# Editing a nanobody against a bacterial Fe-S oxidoreductase

Target, the Fe-S oxidoreductase: MVLKEKREKLIKIYNQFEKDVFDFKKQAVCKIGCADCCKNMATIDITTLEGIIIYERIDSFSSSIKKEIKKRLNQNKFEKEHKKLVNCPFLKEDNTCLIYDVRPFSCRWLYSVKRCNEGPPTIHRQVFEHANKAIREIQQLDDNGYSGYLSFILYLLDKPDFRKTYLSGKFHPEKIVKFAMRHKLSINRPSTGSAVI

Starting nanobody (numbered sequentially, not by an antibody scheme): QVQLVESGGGVVQPGRSLRLSCAASGFTFSSREMGWYRQAPGKQRELVASINHDGSDINYADSVKGRFTISRDNSKNTMYLQMNSLKPEDTAVYYCATVYFVPGISRFYWGQGTQVTVSS

Predicted starting complex, target first:
Amino acid sequence: MVLKEKREKLIKIYNQFEKDVFDFKKQAVCKIGCADCCKNMATIDITTLEGIIIYERIDSFSSSIKKEIKKRLNQNKFEKEHKKLVNCPFLKEDNTCLIYDVRPFSCRWLYSVKRCNEGPPTIHRQVFEHANKAIREIQQLDDNGYSGYLSFILYLLDKPDFRKTYLSGKFHPEKIVKFAMRHKLSINRPSTGSAVI
Amino acid sequence: QVQLVESGGGVVQPGRSLRLSCAASGFTFSSREMGWYRQAPGKQRELVASINHDGSDINYADSVKGRFTISRDNSKNTMYLQMNSLKPEDTAVYYCATVYFVPGISRFYWGQGTQVTVSS
């Protein structure tokens, strides 16, 4: 399956999820400019498929903006490796997302029906079930890739050799890559044996 | 309603001890990893110590190893931080924390914090 077809199917998964949870999410108090999820995340997980779409979006910015984004991603990765509490690297000073149009599923589904001041989001249980289903579908769609923390996935995709092999469709994620093991990336293809990261 | 309430902070002289407590409610305390974090003025919040659900996996920041001891009592839904041999650089607001997991995201939940000041 070529990247264009995978992108189209990913968008269908996003749209089907939004349809399935519409009545629940109407009750949300979340609004653009609330950046609580971007500031208090321990992790934001993405697939390599979602990562390549974000990578392409970054590449479409001017050289100066692209250079700044790469600096922020490298700093975010370094700080995360050292267990610091960090903001999402795409969070702007006005509390908006630099890549909102291509944000990953993790950032599309999450909402709360109560303010998230000092507590976890308040979410309908049915939406958890739909979110888990959508994540499994996205991982099945990206069965030749990884899932994990966004700065680690994007760092890996910034490596030309990895990106080229991944995009060729011939990448074998079950072959252990030291980076994936060190950073606890998950293999998207379901495992039936001991071939795990 | 998830709540984490820290207590036991105060002003003490260098070399003295304090014991912090974190009372937890609104979630299954005995199934969750817990942690103490601290934030000094103008600095990023940093991990001090963490403890898994049954106390079998404990981690300390290098700056506090041998001086601080994290513990938990699952029957009382309470986590503790024993702080011995306190130094001025331990001055900070100390936060009780847990990590909440949802699909594709994990997220910190924080208490309000308790001030610890170490000064002569």
């Amino acid at each position: 399956m070529v990247l264009k077809e995978k992108r189209e199917k990913l968008i269908k998964i996003y749209n089907q999820f939004e349809k399935d949870v519409f009545d629940f999410k109407k009750q949300a108090v979340c609004k653009i400019g609330c950046a609580d999820c971007c500031k208090n995340m321990a992790t934001i997980d993405i697939t390599t498929l979602e990562g390549i779409i974000i990578y392409e979006r970054i590449d479409s910015f001017s050289s100066s903006i692209k250079k700044e984004i790469k600096k922020r991603l490298n700093q975010n990765k370094f700080e995360k490796e050292h267990k610091k509490l960090v903001n999402c690297p795409f969070l702007k000073e006005d509390n908006t997302c630099l890549i909102y149009d291509v944000r990953p599923f993790s950032c599309r589904w999450l909402y709360s029906v109560k303010r998230c001041n000092e507590g976890p989001p308040t979410i309908h249980r049915q939406v958890f079930e739909h979110a888990n289903k959508a994540i499994r579908e996205i991982q099945q769609l990206d069965d030749n890739g990884y899932s994990g923390y966004l700065s680690f996935i994007l760092y890996l995709l910034d490596k030309p050799d990895f990106r080229k092999t991944y995009l060729s469709g011939k990448f074998h994620p079950e072959k252990i890559v030291k980076f994936a093991m060190r950073h606890k990336l998950s293999i998207n293809r379901p495992s039936t044996g001991s071939a795990v990261i | 309603q998830v709540q984490l309430v820290e207590s036991g902070g105060g002003v003490v002289q260098p070399g003295r001890s304090l014991r912090l407590s974190c009372a937890a409610s609104g979630f299954t305390f005995s199934s969750r990893e817990m942690g103490w974090y601290r934030q000094a003025p103008g600095k990023q919040r940093e991990l001090v110590a963490s403890i898994n659900h049954d106390g079998s996996d404990i981690n300390y920041a290098d700056s506090v190893k041998g001086r601080f001891t994290i513990s938990r009592d699952n029957s009382k839904n309470t986590m503790y931080l024993q702080m011995n041999s306190l130094k001025p650089e331990d001055t900070a607001v100390y936060y009780c924390a847990t990590v909440y997991f949802v699909p594709g995201i994990s997220r910190f939940y924080w208490g309000q914090g308790t001030q610890v000041t170490v000064s002569s």

All structures and binding changes here are computational predictions, not measurements.

## 1. P103L/F108L

P103L/F108L is predicted to impair binding. In the binder's CDR3 loop, Pro103 nestles against the target's helical Trp109, Phe128, Ala131 and Asn132, while Phe108 rests on target Ala42 and Leu85. Leucine keeps both sites hydrophobic but gives up proline's rigidity and phenylalanine's flat face. The variant cannot be placed reliably, and this trial does not separate the edits.

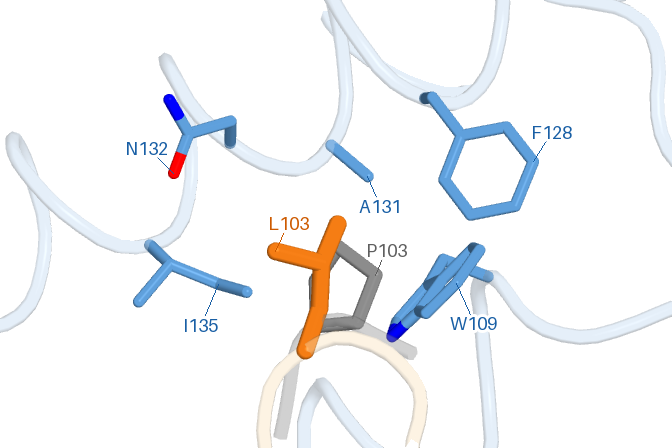
P103L beside target Trp109, Phe128 and Ala131, with the old side chain gray, the new one orange and target residues blue. These views use one predicted model apiece and draw its polar contacts as dashes; the text follows the consensus of the predictions, so the two can differ.

## 2. S106Y

The binder with S106Y is predicted to underperform the working design, still the starting sequence. Binder Ser106 pairs its backbone with target Ala42 and Thr43, and its hydroxyl also hydrogen-bonds to Thr43. The new pose is uncertain, but tyrosine is plausibly too bulky to sit so close to that strand.

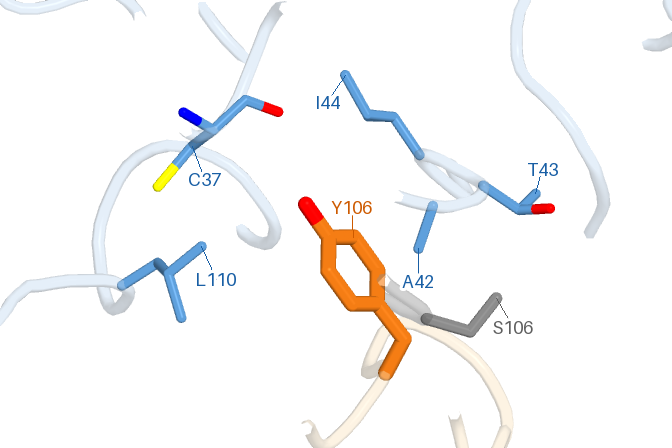
S106Y with target Ala42, Thr43 and Ile44.

## 3. F108V

Once F108V is made, the binder is expected to grip about as tightly as the working design, which stays unchanged. Binder Phe108 makes a backbone hydrogen bond to target Asn40, which valine could also supply. No dependable pose confirms that, but the ring against target Ala42 and Leu85 seems dispensable.

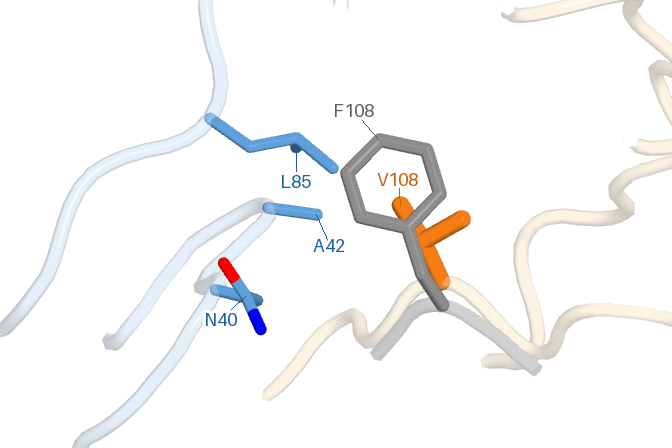
F108V with target Asn40, Ala42 and Leu85.

## 4. P103Q

Introducing P103Q lowers predicted affinity. Binder Pro103 holds a compact ring against target Trp109 and Phe128, with its backbone hydrogen-bonded to that tryptophan. Flexible, polar glutamine may suit this aromatic patch less well and loosen the loop, though its own contacts are unresolved.

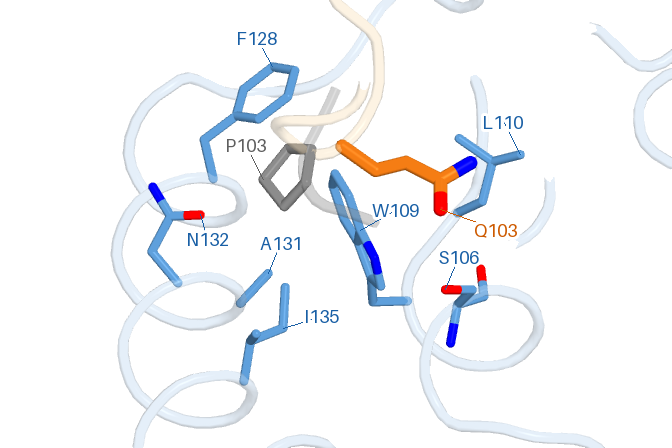
P103Q among target Trp109, Phe128 and Asn132.

## 5. S106L

For S106L, the predicted verdict is a loss. Leucine has no hydroxyl to replace the hydrogen bonds from binder Ser106 to target Thr43. There is no trustworthy pose, but together with tyrosine it suggests that the site prefers a small, polar side chain.

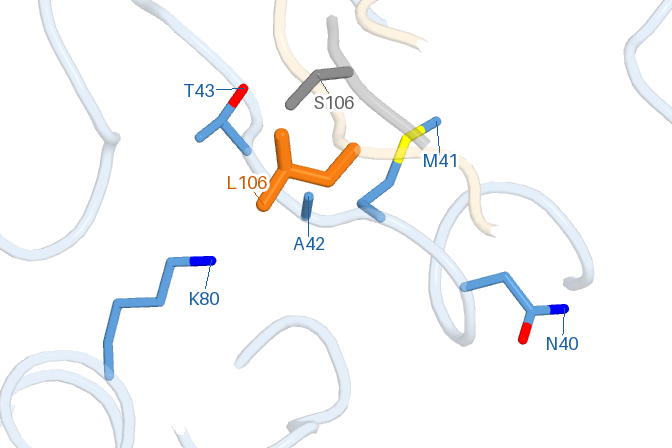
S106L, laid onto the earlier design's pose, near target Ala42 and Thr43.

## 6. I105M/S106L

The I105M/S106L form is modelled to grip less tightly. Binder Ile105, which touches the target's Ser106 and Leu110, becomes a more flexible methionine, and the binding geometry is uncertain. S106L is already unfavorable alone, so this says little about methionine.

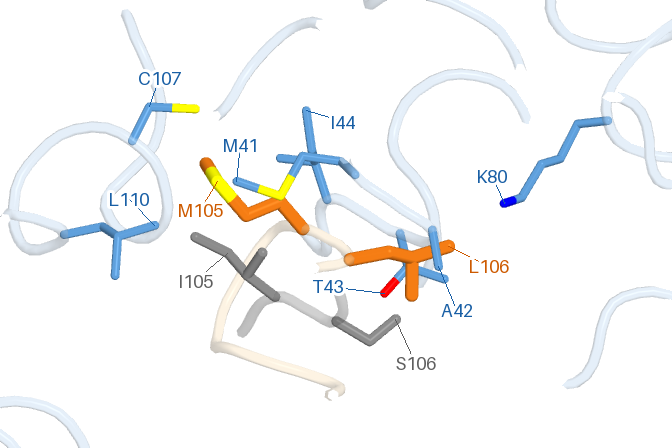
I105M/S106L, overlaid on the earlier design's pose, near target Thr43, Ile44 and Leu110.

## 7. Y100F

Y100F is predicted to improve binding, and it enters the working design. Binder Tyr100 lies against the target loop at Pro120 and Pro121. Phenylalanine keeps only Pro120, while binder Arg107 picks up target Cys116. Dropping a hydroxyl may suit this nonpolar surface, but the contacts do not clearly explain the gain.

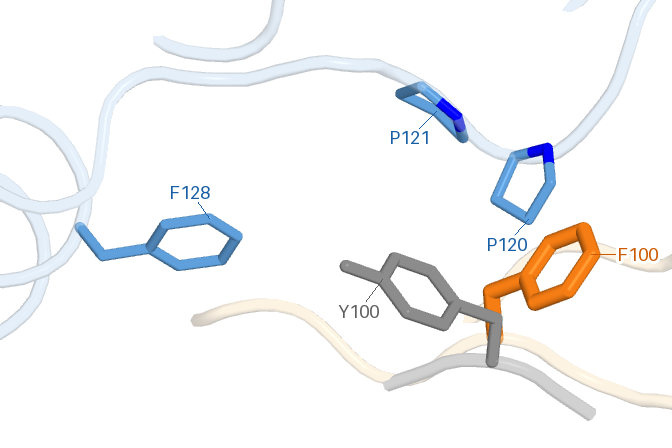
Y100F beside target Pro120 and Pro121.

## 8. G104R/I105P

The binder with G104R/I105P is predicted to fall far short of the working design. The backbone of binder Gly104 hydrogen-bonds to target Asp45 and Ser106. Arginine adds bulk at this close approach, and proline constrains the backbone next door. Either could distort the loop, but no reliable pose emerges and the blame cannot be divided.

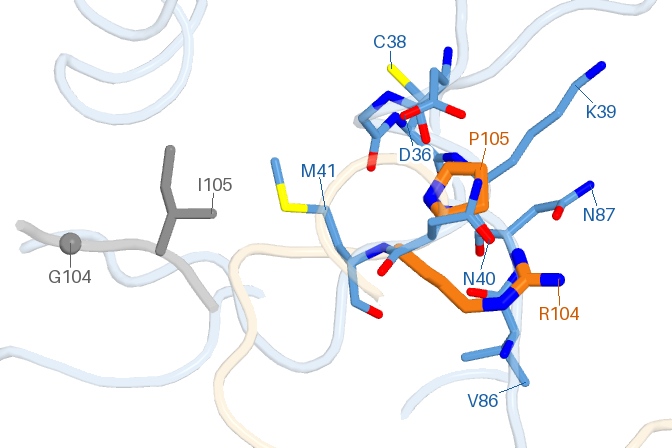
G104R/I105P, laid onto the earlier design's pose, with target Asp36, Cys37, Asn40 and Met41.

## 9. I105W

With I105W made, the binder is expected to grip more loosely than the working design. Binder Ile105 sits among target Met41, Ser106 and Leu110. Tryptophan's placement is unclear, but its broad, rigid ring may be more than that space accepts.

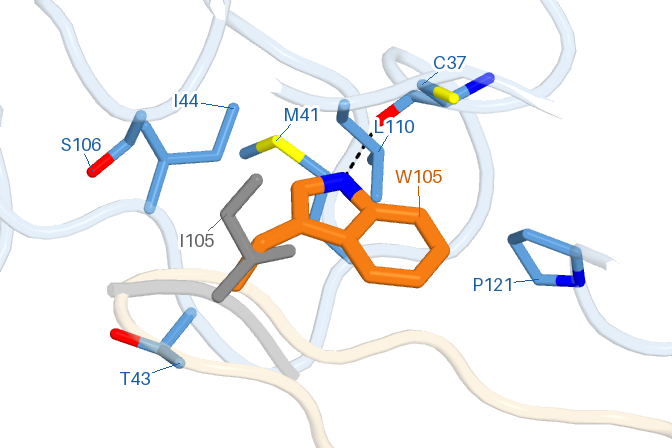
I105W among target Met41, Ser106 and Leu110.

## 10. V102Y

Introducing V102Y greatly increases predicted affinity, and the edit is carried forward. Binder Val102 reaches only target Trp109 and Phe128. Tyrosine keeps both, extends to target Leu110, Pro121 and Ile123, and hydrogen-bonds to the Pro121 backbone. It appears to fill a hydrophobic pocket that valine leaves partly empty. Nearby, binder Ile105 trades target Ser106 for Ile44, and binder Arg107 leaves target Cys116.

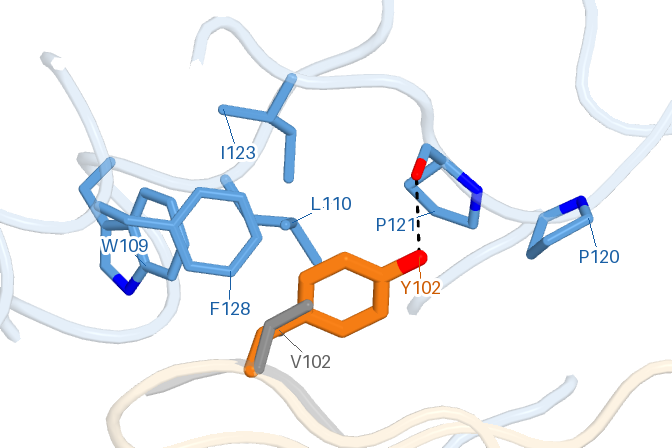
V102Y among target Trp109, Leu110, Pro121, Ile123 and Phe128.

## 11. Y102F

For Y102F, the computed verdict is neutral, so tyrosine stays. Phenylalanine touches the same target residues but cannot hydrogen-bond to target Pro121. This suggests that the ring's packing supplies most of the benefit and the hydroxyl adds little.

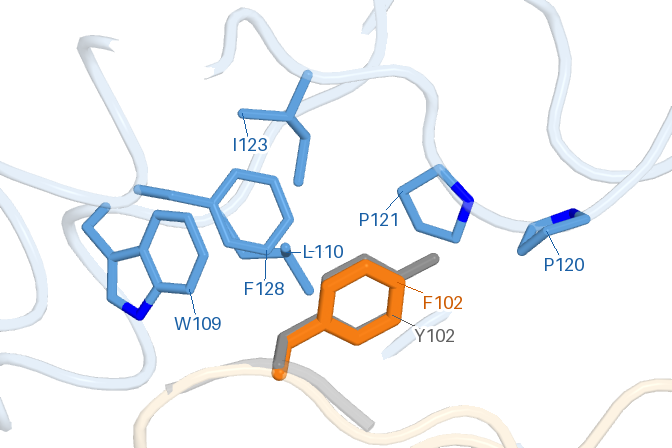
Y102F with target Trp109, Pro121 and Phe128.

## 12. R107S

The R107S form is predicted to grip about as tightly, and is not kept. Binder Arg107's salt bridge to target Asp36 and contacts with Asn40 and Pro121 give way to a hydrogen bond from serine to the Asn40 backbone. Some binder framework contacts also disappear. The new bond may compensate, or the salt bridge may simply be worth little.

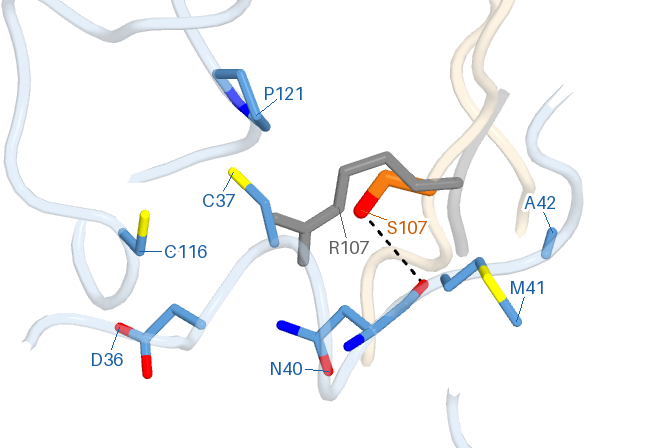
R107S near target Asp36, Asn40 and Pro121.

## 13. I105Q/F108Q

I105Q/F108Q is expected to weaken binding. Both glutamines keep the old contacts and add hydrogen bonds to the target backbone, binder Gln105 at Ser106 and binder Gln108 at Met41. However, the binder's framework Arg45 and Leu47 lose target Leu85 and Lys83, respectively. Taking the amides out of water may cost more than their bonds repay, though neither edit is tested alone.

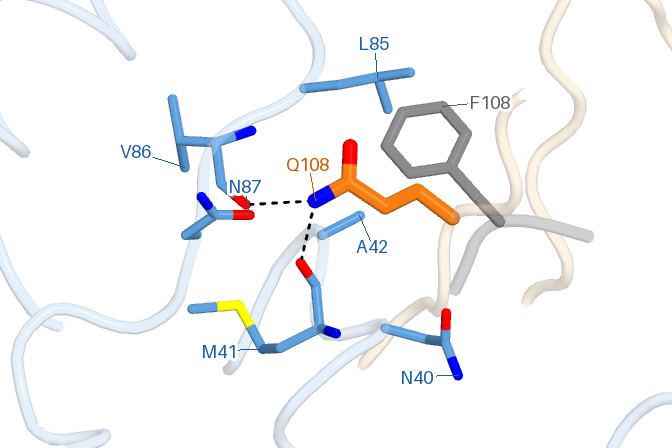
F108Q with target Asn40, Met41, Ala42 and Leu85.

## 14. F100M/S106A

The binder with F100M/S106A is computed to underperform the working design. Binder Met100 still touches target Pro120. Binder Ala106 preserves the backbone pairing but loses the hydroxyl's bonds to target Thr43. Hydrogen bonds from binder Arg45 and Tyr102 to the target also lapse. The missing hydroxyl fits the other losses at position 106, but methionine may contribute.

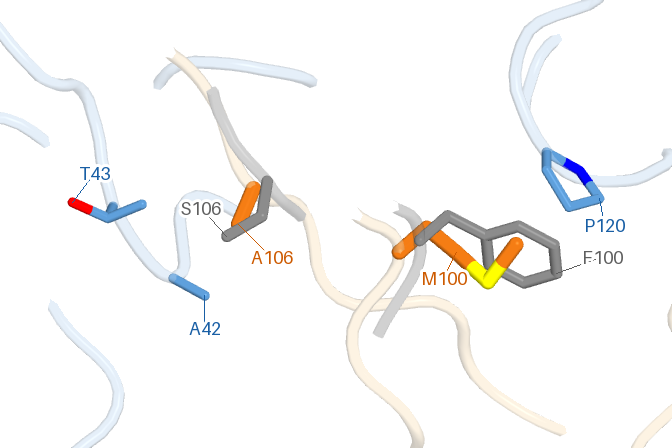
F100M/S106A with target Ala42, Thr43 and Pro120.

## 15. V99I/Y102V

Once V99I/Y102V is made, the binder is expected to hold on more loosely than the working design. Binder Val102 withdraws from target Leu110, Pro121 and Ile123, and binder Ile99 fails to maintain valine's contact with target Ala42. Trial 10 points to the lost ring as the likely cause, leaving the effect of V99I unknown.

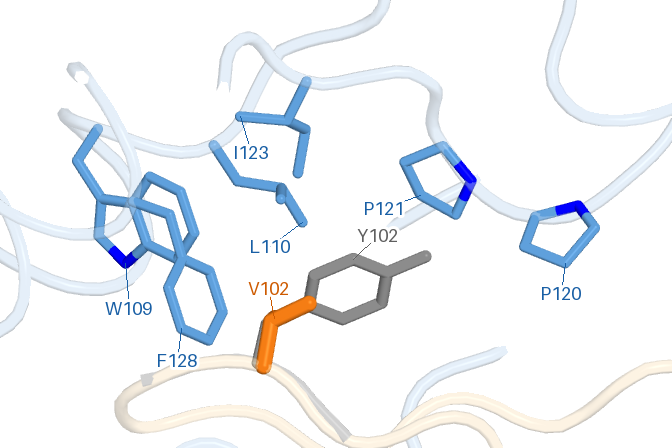
Y102V among target Leu110, Pro121, Ile123 and Phe128.

## 16. Y109L

Introducing Y109L leaves predicted affinity about unchanged, and tyrosine is retained. Binder Tyr109 lies against target Gly119 and Pro120, which leucine only grazes. That contact therefore seems peripheral.

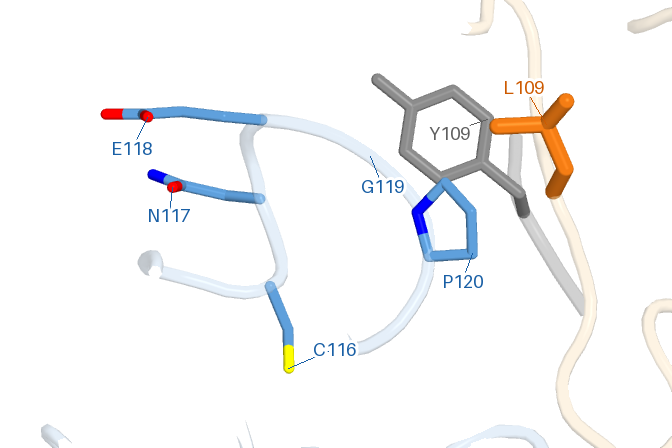
Y109L beside target Glu118, Gly119 and Pro120.

## 17. I105K

For I105K, the predicted verdict is neutral, and the working design stands. Binder Lys105 keeps isoleucine's contacts with target Ile44 and Leu110 and adds target Ser106. Its flexible hydrocarbon stem may stand in for isoleucine, so a purely hydrophobic residue seems unnecessary here.

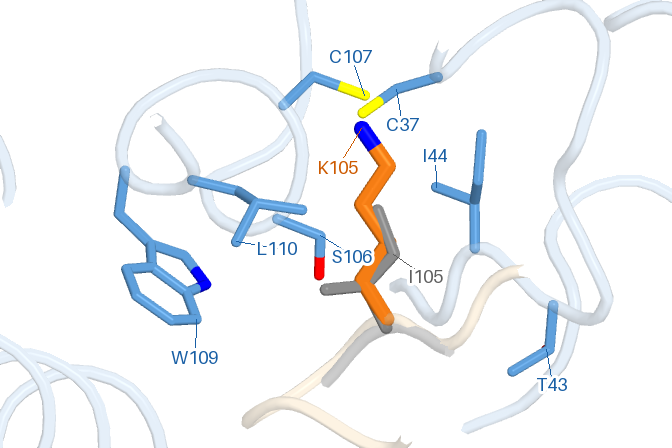
I105K among target Ile44, Ser106 and Leu110.

## 18. I105S/F108Y

The I105S/F108Y form is predicted to grip more tightly and becomes the working design. Binder Ser105 keeps target Ile44 but releases Leu110, while binder Tyr108 retains phenylalanine's contacts and adds packing against target Asn40.

Binder Arg107 now reaches target Leu110 and hydrogen-bonds to the backbones of target Cys37 and Thr43, although some framework contacts are lost. The smaller serine may make room for that arginine, but neither edit can be credited alone.

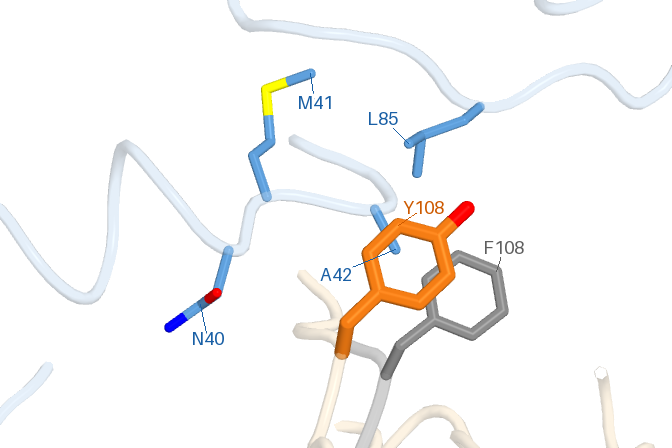
F108Y with target Asn40, Met41, Ala42 and Leu85.

## What this target wants from a binder

The best design overall carries Y100F/V102Y/I105S/F108Y. It has a confidently modelled interface and is predicted to bind far better than the start.

Final sequence: QVQLVESGGGVVQPGRSLRLSCAASGFTFSSREMGWYRQAPGKQRELVASINHDGSDINYADSVKGRFTISRDNSKNTMYLQMNSLKPEDTAVYYCATVFFYPGSSRYYWGQGTQVTVSS

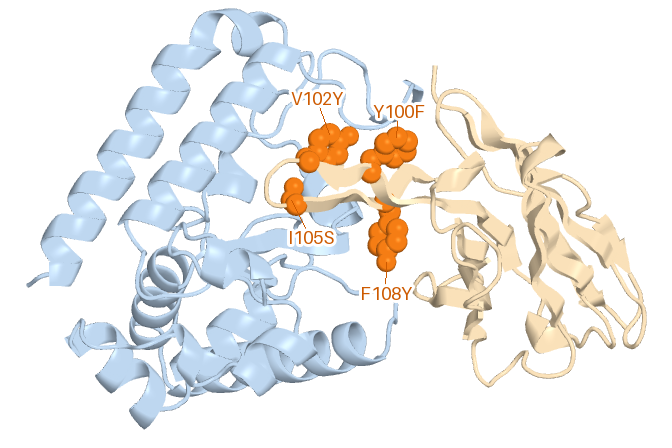
The whole final complex, with the target pale blue, the binder pale orange and side chains that differ from the start as orange spheres.

The predictions favor a CDR3 that combines hydrophobic packing with close backbone pairing. The clearest preference is for an aromatic ring, tyrosine or phenylalanine, at binder position 102, among target Trp109, Leu110, Pro121, Ile123 and Phe128. They also favor binder Pro103 against the helices, Gly104 at the close approach to target Asp45, and binder Ser106 with its hydroxyl on target Thr43. At binder position 100, phenylalanine is preferred to tyrosine.

Binder positions 105, 107, 108 and 109 each tolerate some change, with Ser105 and Tyr108 favored as a pair. The predictions argue against shrinking position 102 to valine, replacing Pro103 or Ser106, putting tryptophan at 105, or placing glutamine at both 105 and 108, and most strongly against G104R/I105P.